Substitutions in a minibinder against a UPF0175 family protein

The target was a UPF0175 family protein.

Target sequence: MNAVAYPLRIPQELIDLARIRAEEEYVDQATALRQMLRAGAEDYVLHLVKDGRISSGKAAELLGQSMYDVIRLARKRGMELGATPEQEANASKTAEKLARKLKAR

Starting binder sequence: SVFTEEESDRLVAIGLKGAAGQKELRDAIVELKGKYEKDYSNGEILTDLVKVAIRVALLKPDAVSSLFAILFNIFDPEDVEQTIEDVLN

Co-folded model of the target and the binder:
Amino acid sequence: MNAVAYPLRIPQELIDLARIRAEEEYVDQATALRQMLRAGAEDYVLHLVKDGRISSGKAAELLGQSMYDVIRLARKRGMELGATPEQEANASKTAEKLARKLKAR
Amino acid sequence: SVFTEEESDRLVAIGLKGAAGQKELRDAIVELKGKYEKDYSNGEILTDLVKVAIRVALLKPDAVSSLFAILFNIFDPEDVEQTIEDVLN
Repeated sequence: MNAVAYPLRIPQELIDLARIRAEEEYVDQATALRQMLRAGAEDYVLHLVKDGRISSGKAAELLGQSMYDVIRLARKRGMELGATPEQEANASKTAEKLARKLKAR
Repeated sequence: SVFTEEESDRLVAIGLKGAAGQKELRDAIVELKGKYEKDYSNGEILTDLVKVAIRVALLKPDAVSSLFAILFNIFDPEDVEQTIEDVLN
């Protein structure tokens, strides 16, 4: 994992929340901030998958995790990452197209 | 090919269950992708999955839609369509 320095001005309310988290989790405040940032990134990426904007395989790449981990993260948030209605419709069209091509052969 | 004959045959058997087996099939595909993705590209893995889809379609055409729904969920849709064309020539 490559980490880079990226200075930020952070709203005071988020600093205060990070302090509360650090005390509850027995970690330093910088670690708590990184945990909060990671959770936000996970939530964002999972919503992209749920909306069909990226595949779950792409989500795994972006988060540096396995697909099993991505599915677990989604379940923890009460999200299902199965096929969208659009993906189900496309799957039916593709199945019909394939059946026609196989019959023609 | 990426998958062993046993692994491919397992996927076909589950795929023939159609919608009733969709969750089981997705879990098996995720497992196999995780097993092989360090050594093989997404394109190589997807190629073997499309070959499984063709085997399911030849045996029970109405069962294959569930497999394509999984593929469109896991892989980029343009890659799925291109791979079908490549396998069929």

All structures and binding effects described here were predicted by computation, and none was measured.

1. K23E with F68L, made in the starting binder, was predicted to be neutral. K23E removed a positive charge from beside target R75. In helix 4, L68 kept the phenylalanine's contacts with target A91, T94 and A95 but no longer reached L98. Reduced repulsion may have offset reduced packing, or neither mattered much. Substitutions that brought no improvement were discarded, so the starting binder remained the parent sequence.

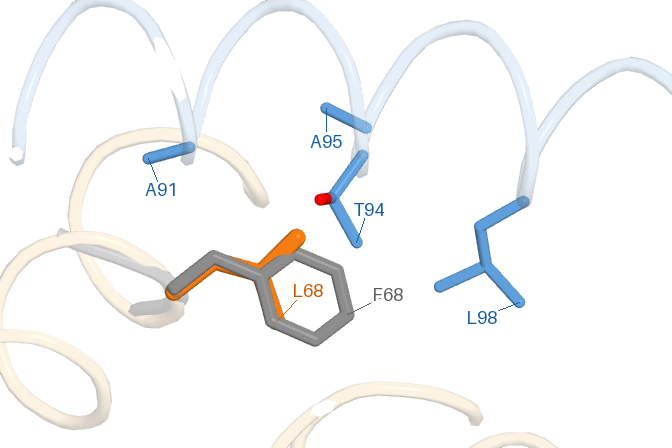
F68L beside target A91, T94, A95 and L98, with the old side chain gray, the new one orange and target residues blue. In every panel, a dashed line is a polar contact in that particular model; some don't hold up in repeat predictions, and the text doesn't count them.

2. Q22K with L88E came out level with the parent sequence in the prediction. K22 replaced a hydrogen bond to target E88 with a salt bridge. Binder position 88 gave up packing against target L98, K101 and R105 for a salt bridge to K101. The new charge pairs apparently did no more than compensate for the lost contacts.

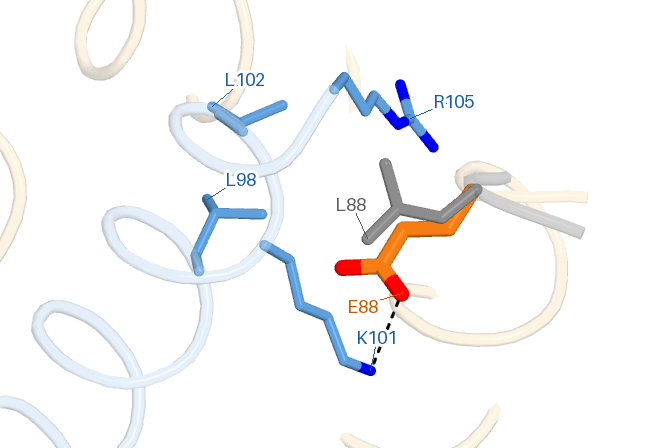
L88E beside target L98, K101, L102 and R105.

3. F72L with D76Y gave a large predicted loss. F72 had lain against target Q87, N90, A91 and T94, whereas the loop residue D76 had only grazed target S55. The mutant could not be placed reliably on the target. Loss of the broad aromatic contact is a plausible cause, but the tyrosine could also have been responsible.

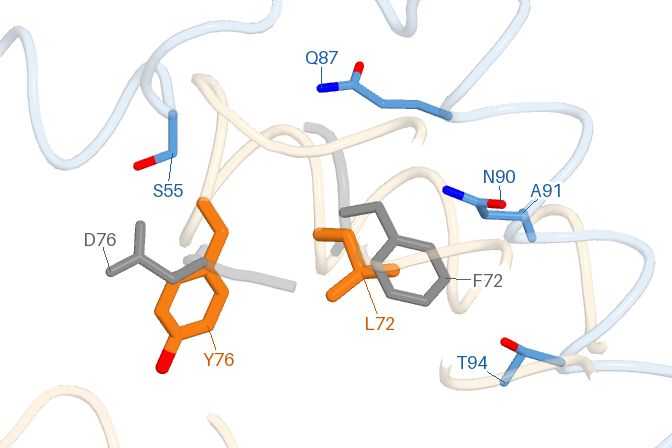
F72L and D76Y overlaid on the parent pose, near target S55, Q87, N90, A91 and T94.

4. F75Q with E81Y left predicted affinity about the same. Loop position 75 made only marginal contact with target S55 before and after. In helix 5, Y81 lost the glutamate's hydrogen bond to target T94 and merely brushed N90 and T94, which suggests that this bond was dispensable.

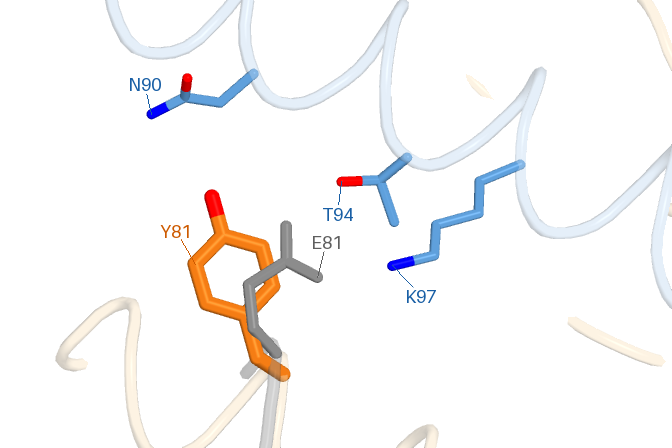
E81Y beside target N90, T94 and K97.

5. F72I with I84V came out behind in the prediction. I72 retained contact with target Q87, N90 and A91 but fell short of T94, while position 84 stayed peripheral. Binder Q22 and S65 also lost their hydrogen bonds to the target. A branched aliphatic side chain probably covered this helical face less well than the ring had.

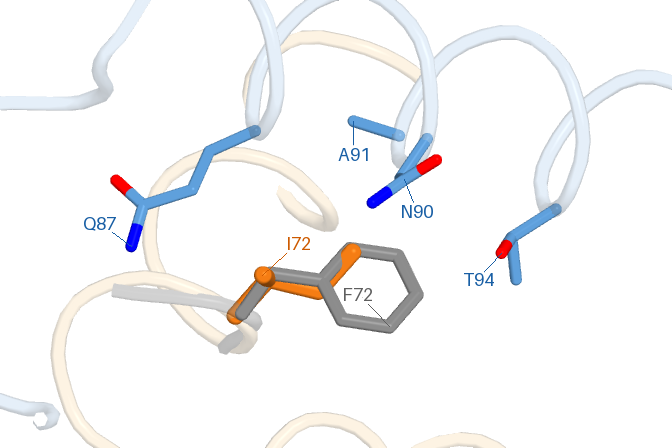
F72I beside target Q87, N90, A91 and T94.

6. Q22K with S65K was equivalent to the parent sequence by the score. K22 again paired with target E88. In helix 4, K65 rested against target A91 and S92 in place of the serine's hydrogen bonds to S92, so those bonds appeared replaceable.

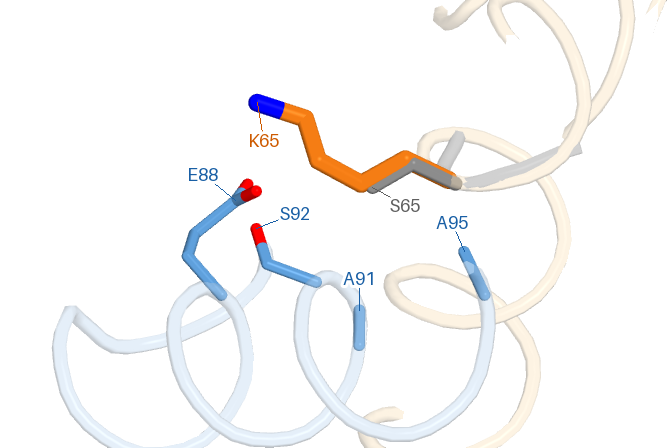
S65K beside target E88, A91, S92 and A95.

7. V64F with D76Y was predicted to be strongly deleterious. V64, in helix 4, had sat against target A95, where a phenyl ring may not fit, but no dependable model of the complex emerged to show this. D76Y had now appeared in two severe losses and was equally suspect.

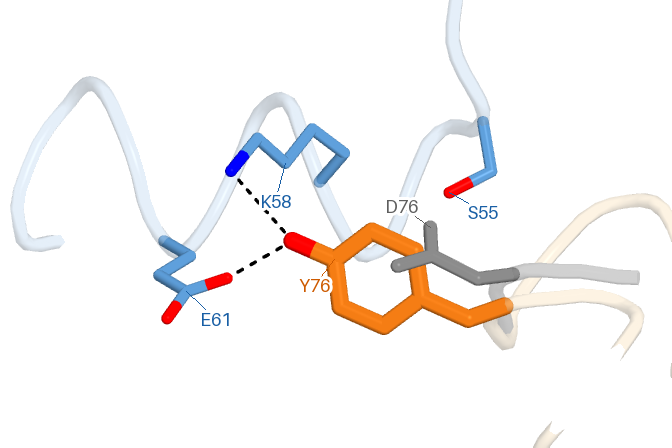
D76Y beside target S55, K58 and E61.

8. With V64F and F68Q, predicted affinity decreased sharply, and the binding mode became uncertain. F68 had covered a largely nonpolar patch formed by target A91, T94, A95 and L98. Leucine had been tolerated there in mutant 1, but glutamine would bury an amide with few hydrogen-bonding partners. Crowding by F64 was another possible cause.

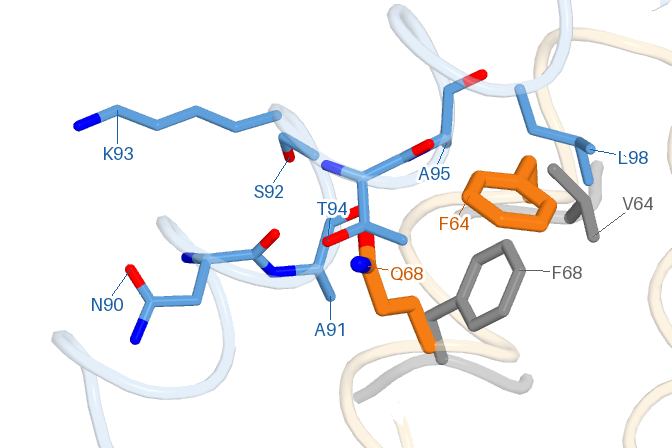
F68Q and V64F overlaid on the parent pose, along the target helix from N90 to L98.

9. I54V with I74N was inferior by the score. V54, in helix 3, still met target L98 and L102. N74, at the end of helix 4, kept the backbone hydrogen bond to target G57 and the contact with M67 but lost the bond to S55. A polar amide probably suited the methionine poorly, although the smaller V54 may have contributed.

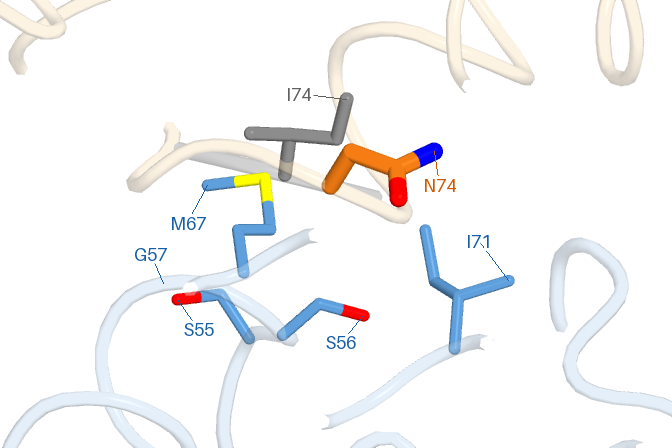
I74N beside target S55, S56, G57, M67 and I71.

10. F68Q with L88S fell far behind in the prediction, with no reliable placement on the target. Both original side chains had packed against target L98, and L88 had also reached K101 and R105. Making both polar presumably removed too much of the hydrophobic surface that held this target helix.

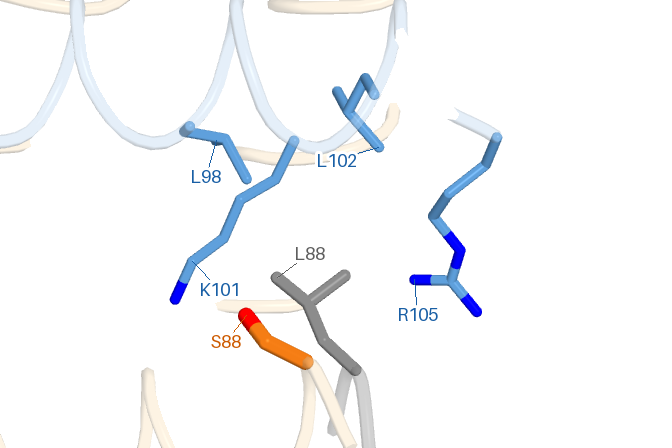
L88S overlaid on the parent pose, near target L98, K101, L102 and R105.

11. A69W with F75S produced a severe predicted loss. A69, in helix 4, had fitted against target E88, probably leaving little room for an indole. F75 had hardly touched the target, and glutamine had been tolerated there in mutant 4. Tryptophan was therefore the likelier cause, though the modelled complex was too uncertain to confirm a clash.

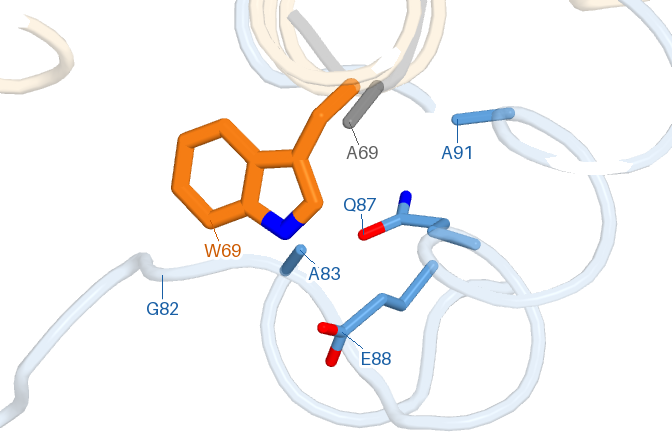
A69W beside target G82, A83, Q87, E88 and A91.

12. I74L with P77Q came out far ahead in the prediction. L74 preserved the backbone bond to target G57 and the nonpolar contact with M67, although the bond to S55 was lost. In helix 5, where proline had made no lasting contact, Q77 packed against target N90 and hydrogen-bonded to it. Binder F75 also settled against target M67, and binder E81 against target T94. The gain may have come from the new polar contact, a better local fit, or both. This mutant became the parent sequence.

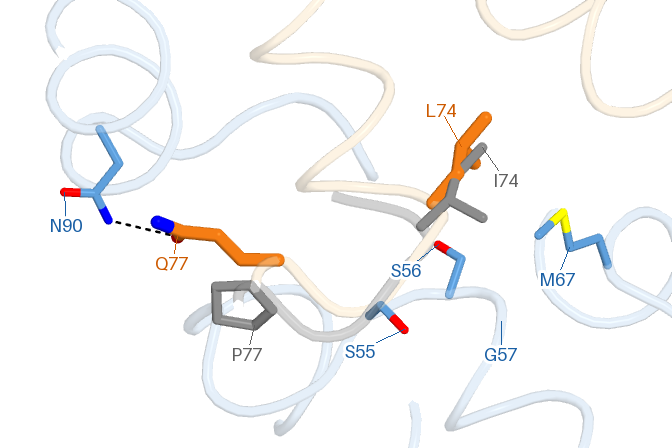
I74L and P77Q beside target S55, S56, G57, M67 and N90.

13. R26F with A69H was markedly inferior to the new parent sequence by the score. R26, in helix 2, had hydrogen-bonded to target S56 and the L81 backbone and packed against I71 and L81, whereas F26 only skimmed I71. H69 formed hydrogen bonds to target E88 and S92, while binder Q22 and S65 lost theirs to the same residues. As in mutant 11, bulk at position 69 may have disturbed the fit, but its effect was not isolated.

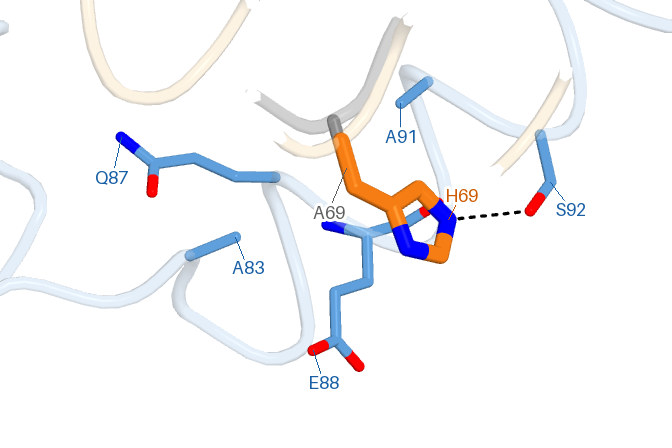
A69H beside target A83, Q87, E88, A91 and S92.

14. R26Y with K33I was predicted to be beneficial. Y26 gave up the arginine's hydrogen bonds and lay loosely near target I71, R75, L81 and G82. I33 kept the contact with target M67, now through a wholly nonpolar side chain. Farther along helix 2, binder E37 gained hydrogen bonds to target S66 and the Y68 backbone and packed against Y68. The helix may thus have seated more favorably, though neither substitution could be credited alone. Both were carried into the parent sequence.

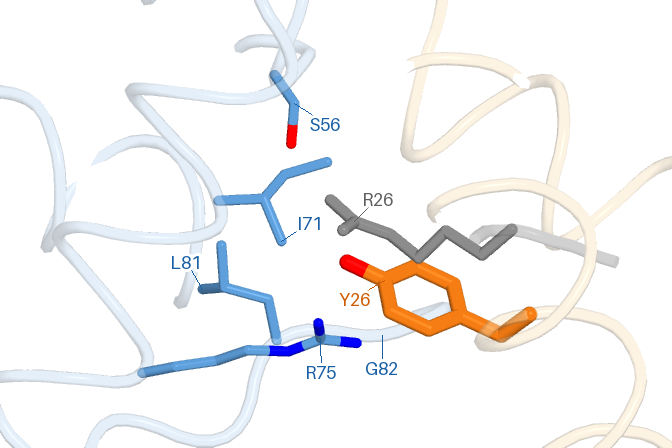
R26Y beside target S56, I71, R75, L81 and G82.

15. F72T with N73E decreased predicted affinity. T72 touched only target Q87, leaving N90, A91 and T94 out of reach. E73 kept the backbone bond to target S56 and added a further bond to that residue, but lost the asparagine's bonds to G82 and Q87. The result was again consistent with a need for a large ring at position 72, although E73 may have shared the cost.

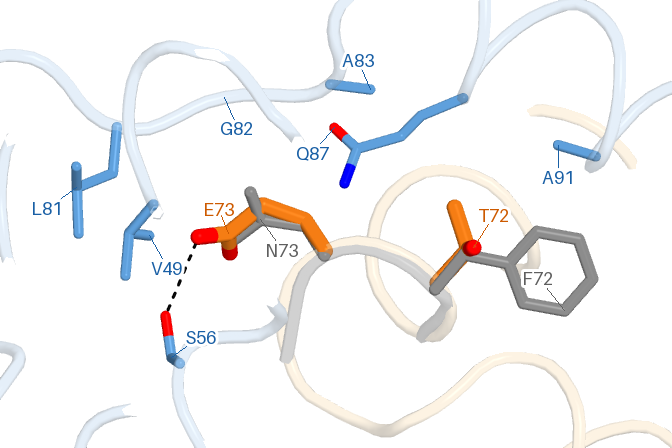
N73E and F72T beside target S56, L81, G82, A83, Q87 and A91.

16. D27R with F75Y brought neither a predicted gain nor a loss. Charge reversal at binder position 27 removed a salt bridge to target R75, while Y75 lay against target M67 as phenylalanine had. The salt bridge apparently contributed little, and either ring seemed to serve.

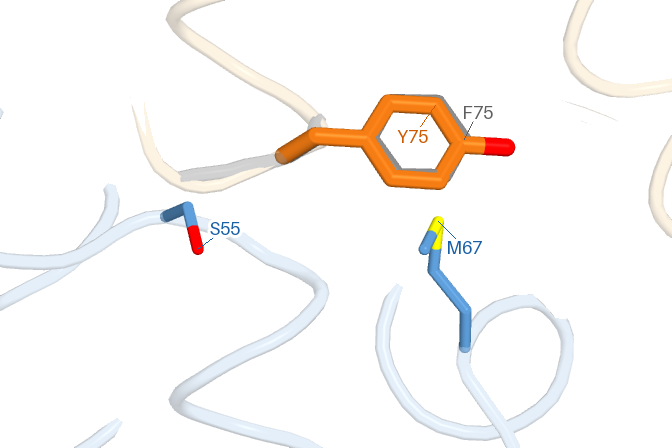
F75Y beside target S55 and M67.

17. E31L with A57M roughly tied with the parent sequence by the score. L31 made no lasting contact where the glutamate had been peripheral. In helix 3, M57 extended the alanine's contact with target L98 to A95, A99 and L102, but binder I54 lost its hold on L98. Packing seemed to have been redistributed without being improved.

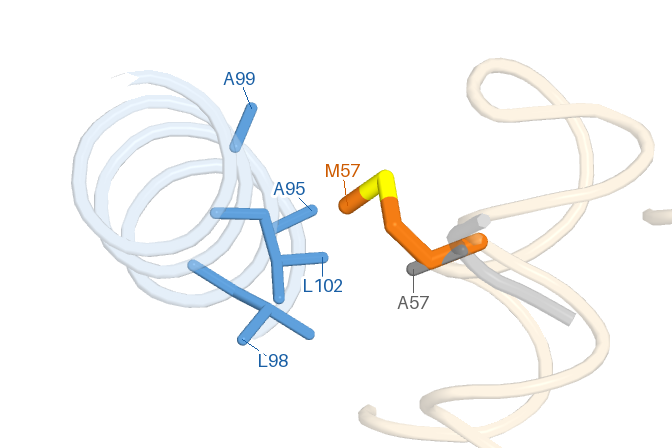
A57M beside target A95, L98, A99 and L102.

18. E37H with N42D was predicted to be neutral. H37 packed against target S66 and Y68 without the glutamate's hydrogen bonds, and position 42 remained at the fringe of target M67. Binder I33 lost its contact with M67. These changes did not readily explain the outcome, but they cast doubt on the E37 hydrogen bonds as the source of the gain in mutant 14.

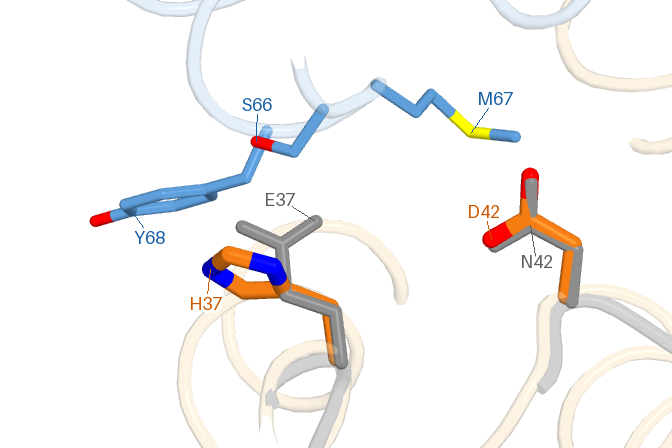
E37H and N42D beside target S66, M67 and Y68.

19. With S65V and Q77E, predicted affinity was essentially unchanged. V65 made closer contact with target A91 and S92 than the serine had. E77 preserved the hydrogen bond and packing with target N90, suggesting that either an amide or a carboxylate could fill this role.

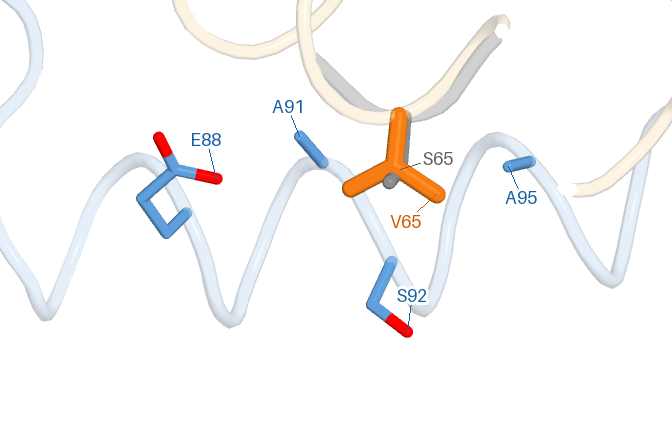
S65V beside target E88, A91, S92 and A95.

The best design overall was mutant 14, which carried R26Y, K33I, I74L and P77Q. It came out far ahead of the starting binder in the prediction, and its interface was modelled with confidence.

Final binder sequence: SVFTEEESDRLVAIGLKGAAGQKELYDAIVELIGKYEKDYSNGEILTDLVKVAIRVALLKPDAVSSLFAILFNLFDQEDVEQTIEDVLN

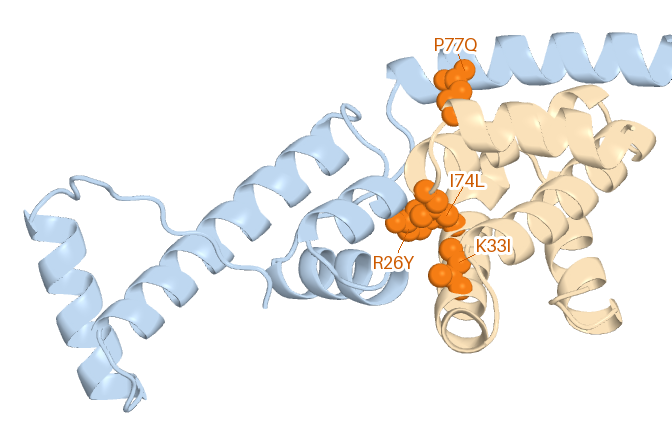
The final complex, with the target pale blue, the binder pale orange and the side chains changed by R26Y, K33I, I74L and P77Q as orange spheres.

Because substitutions were made in pairs, the preferences of single positions are inferences. The predictions favored a hydrophobic binder face along the target helix from Q87 to L102. At its center were an aromatic ring at binder position 72, phenylalanine or leucine at 68, and the compact V64 and A69, with I54, A57, L58 and L88 covering target L98 and L102. Nearby, binder N73 and L74 made backbone hydrogen bonds to target S56 and G57. The favored designs placed nonpolar side chains from positions 33, 74 and 75 against target M67, and glutamine or glutamate at 77 within hydrogen-bonding reach of target N90.

The predictions disfavored mutants with a smaller side chain at binder position 72, a polar one at 68 or 74, added bulk at 64 or 69, or tyrosine at 76. Mutants that added or removed salt bridges at binder positions 22, 27 and 88 changed little, so close nonpolar packing appeared to matter more to this target than additional charge pairs.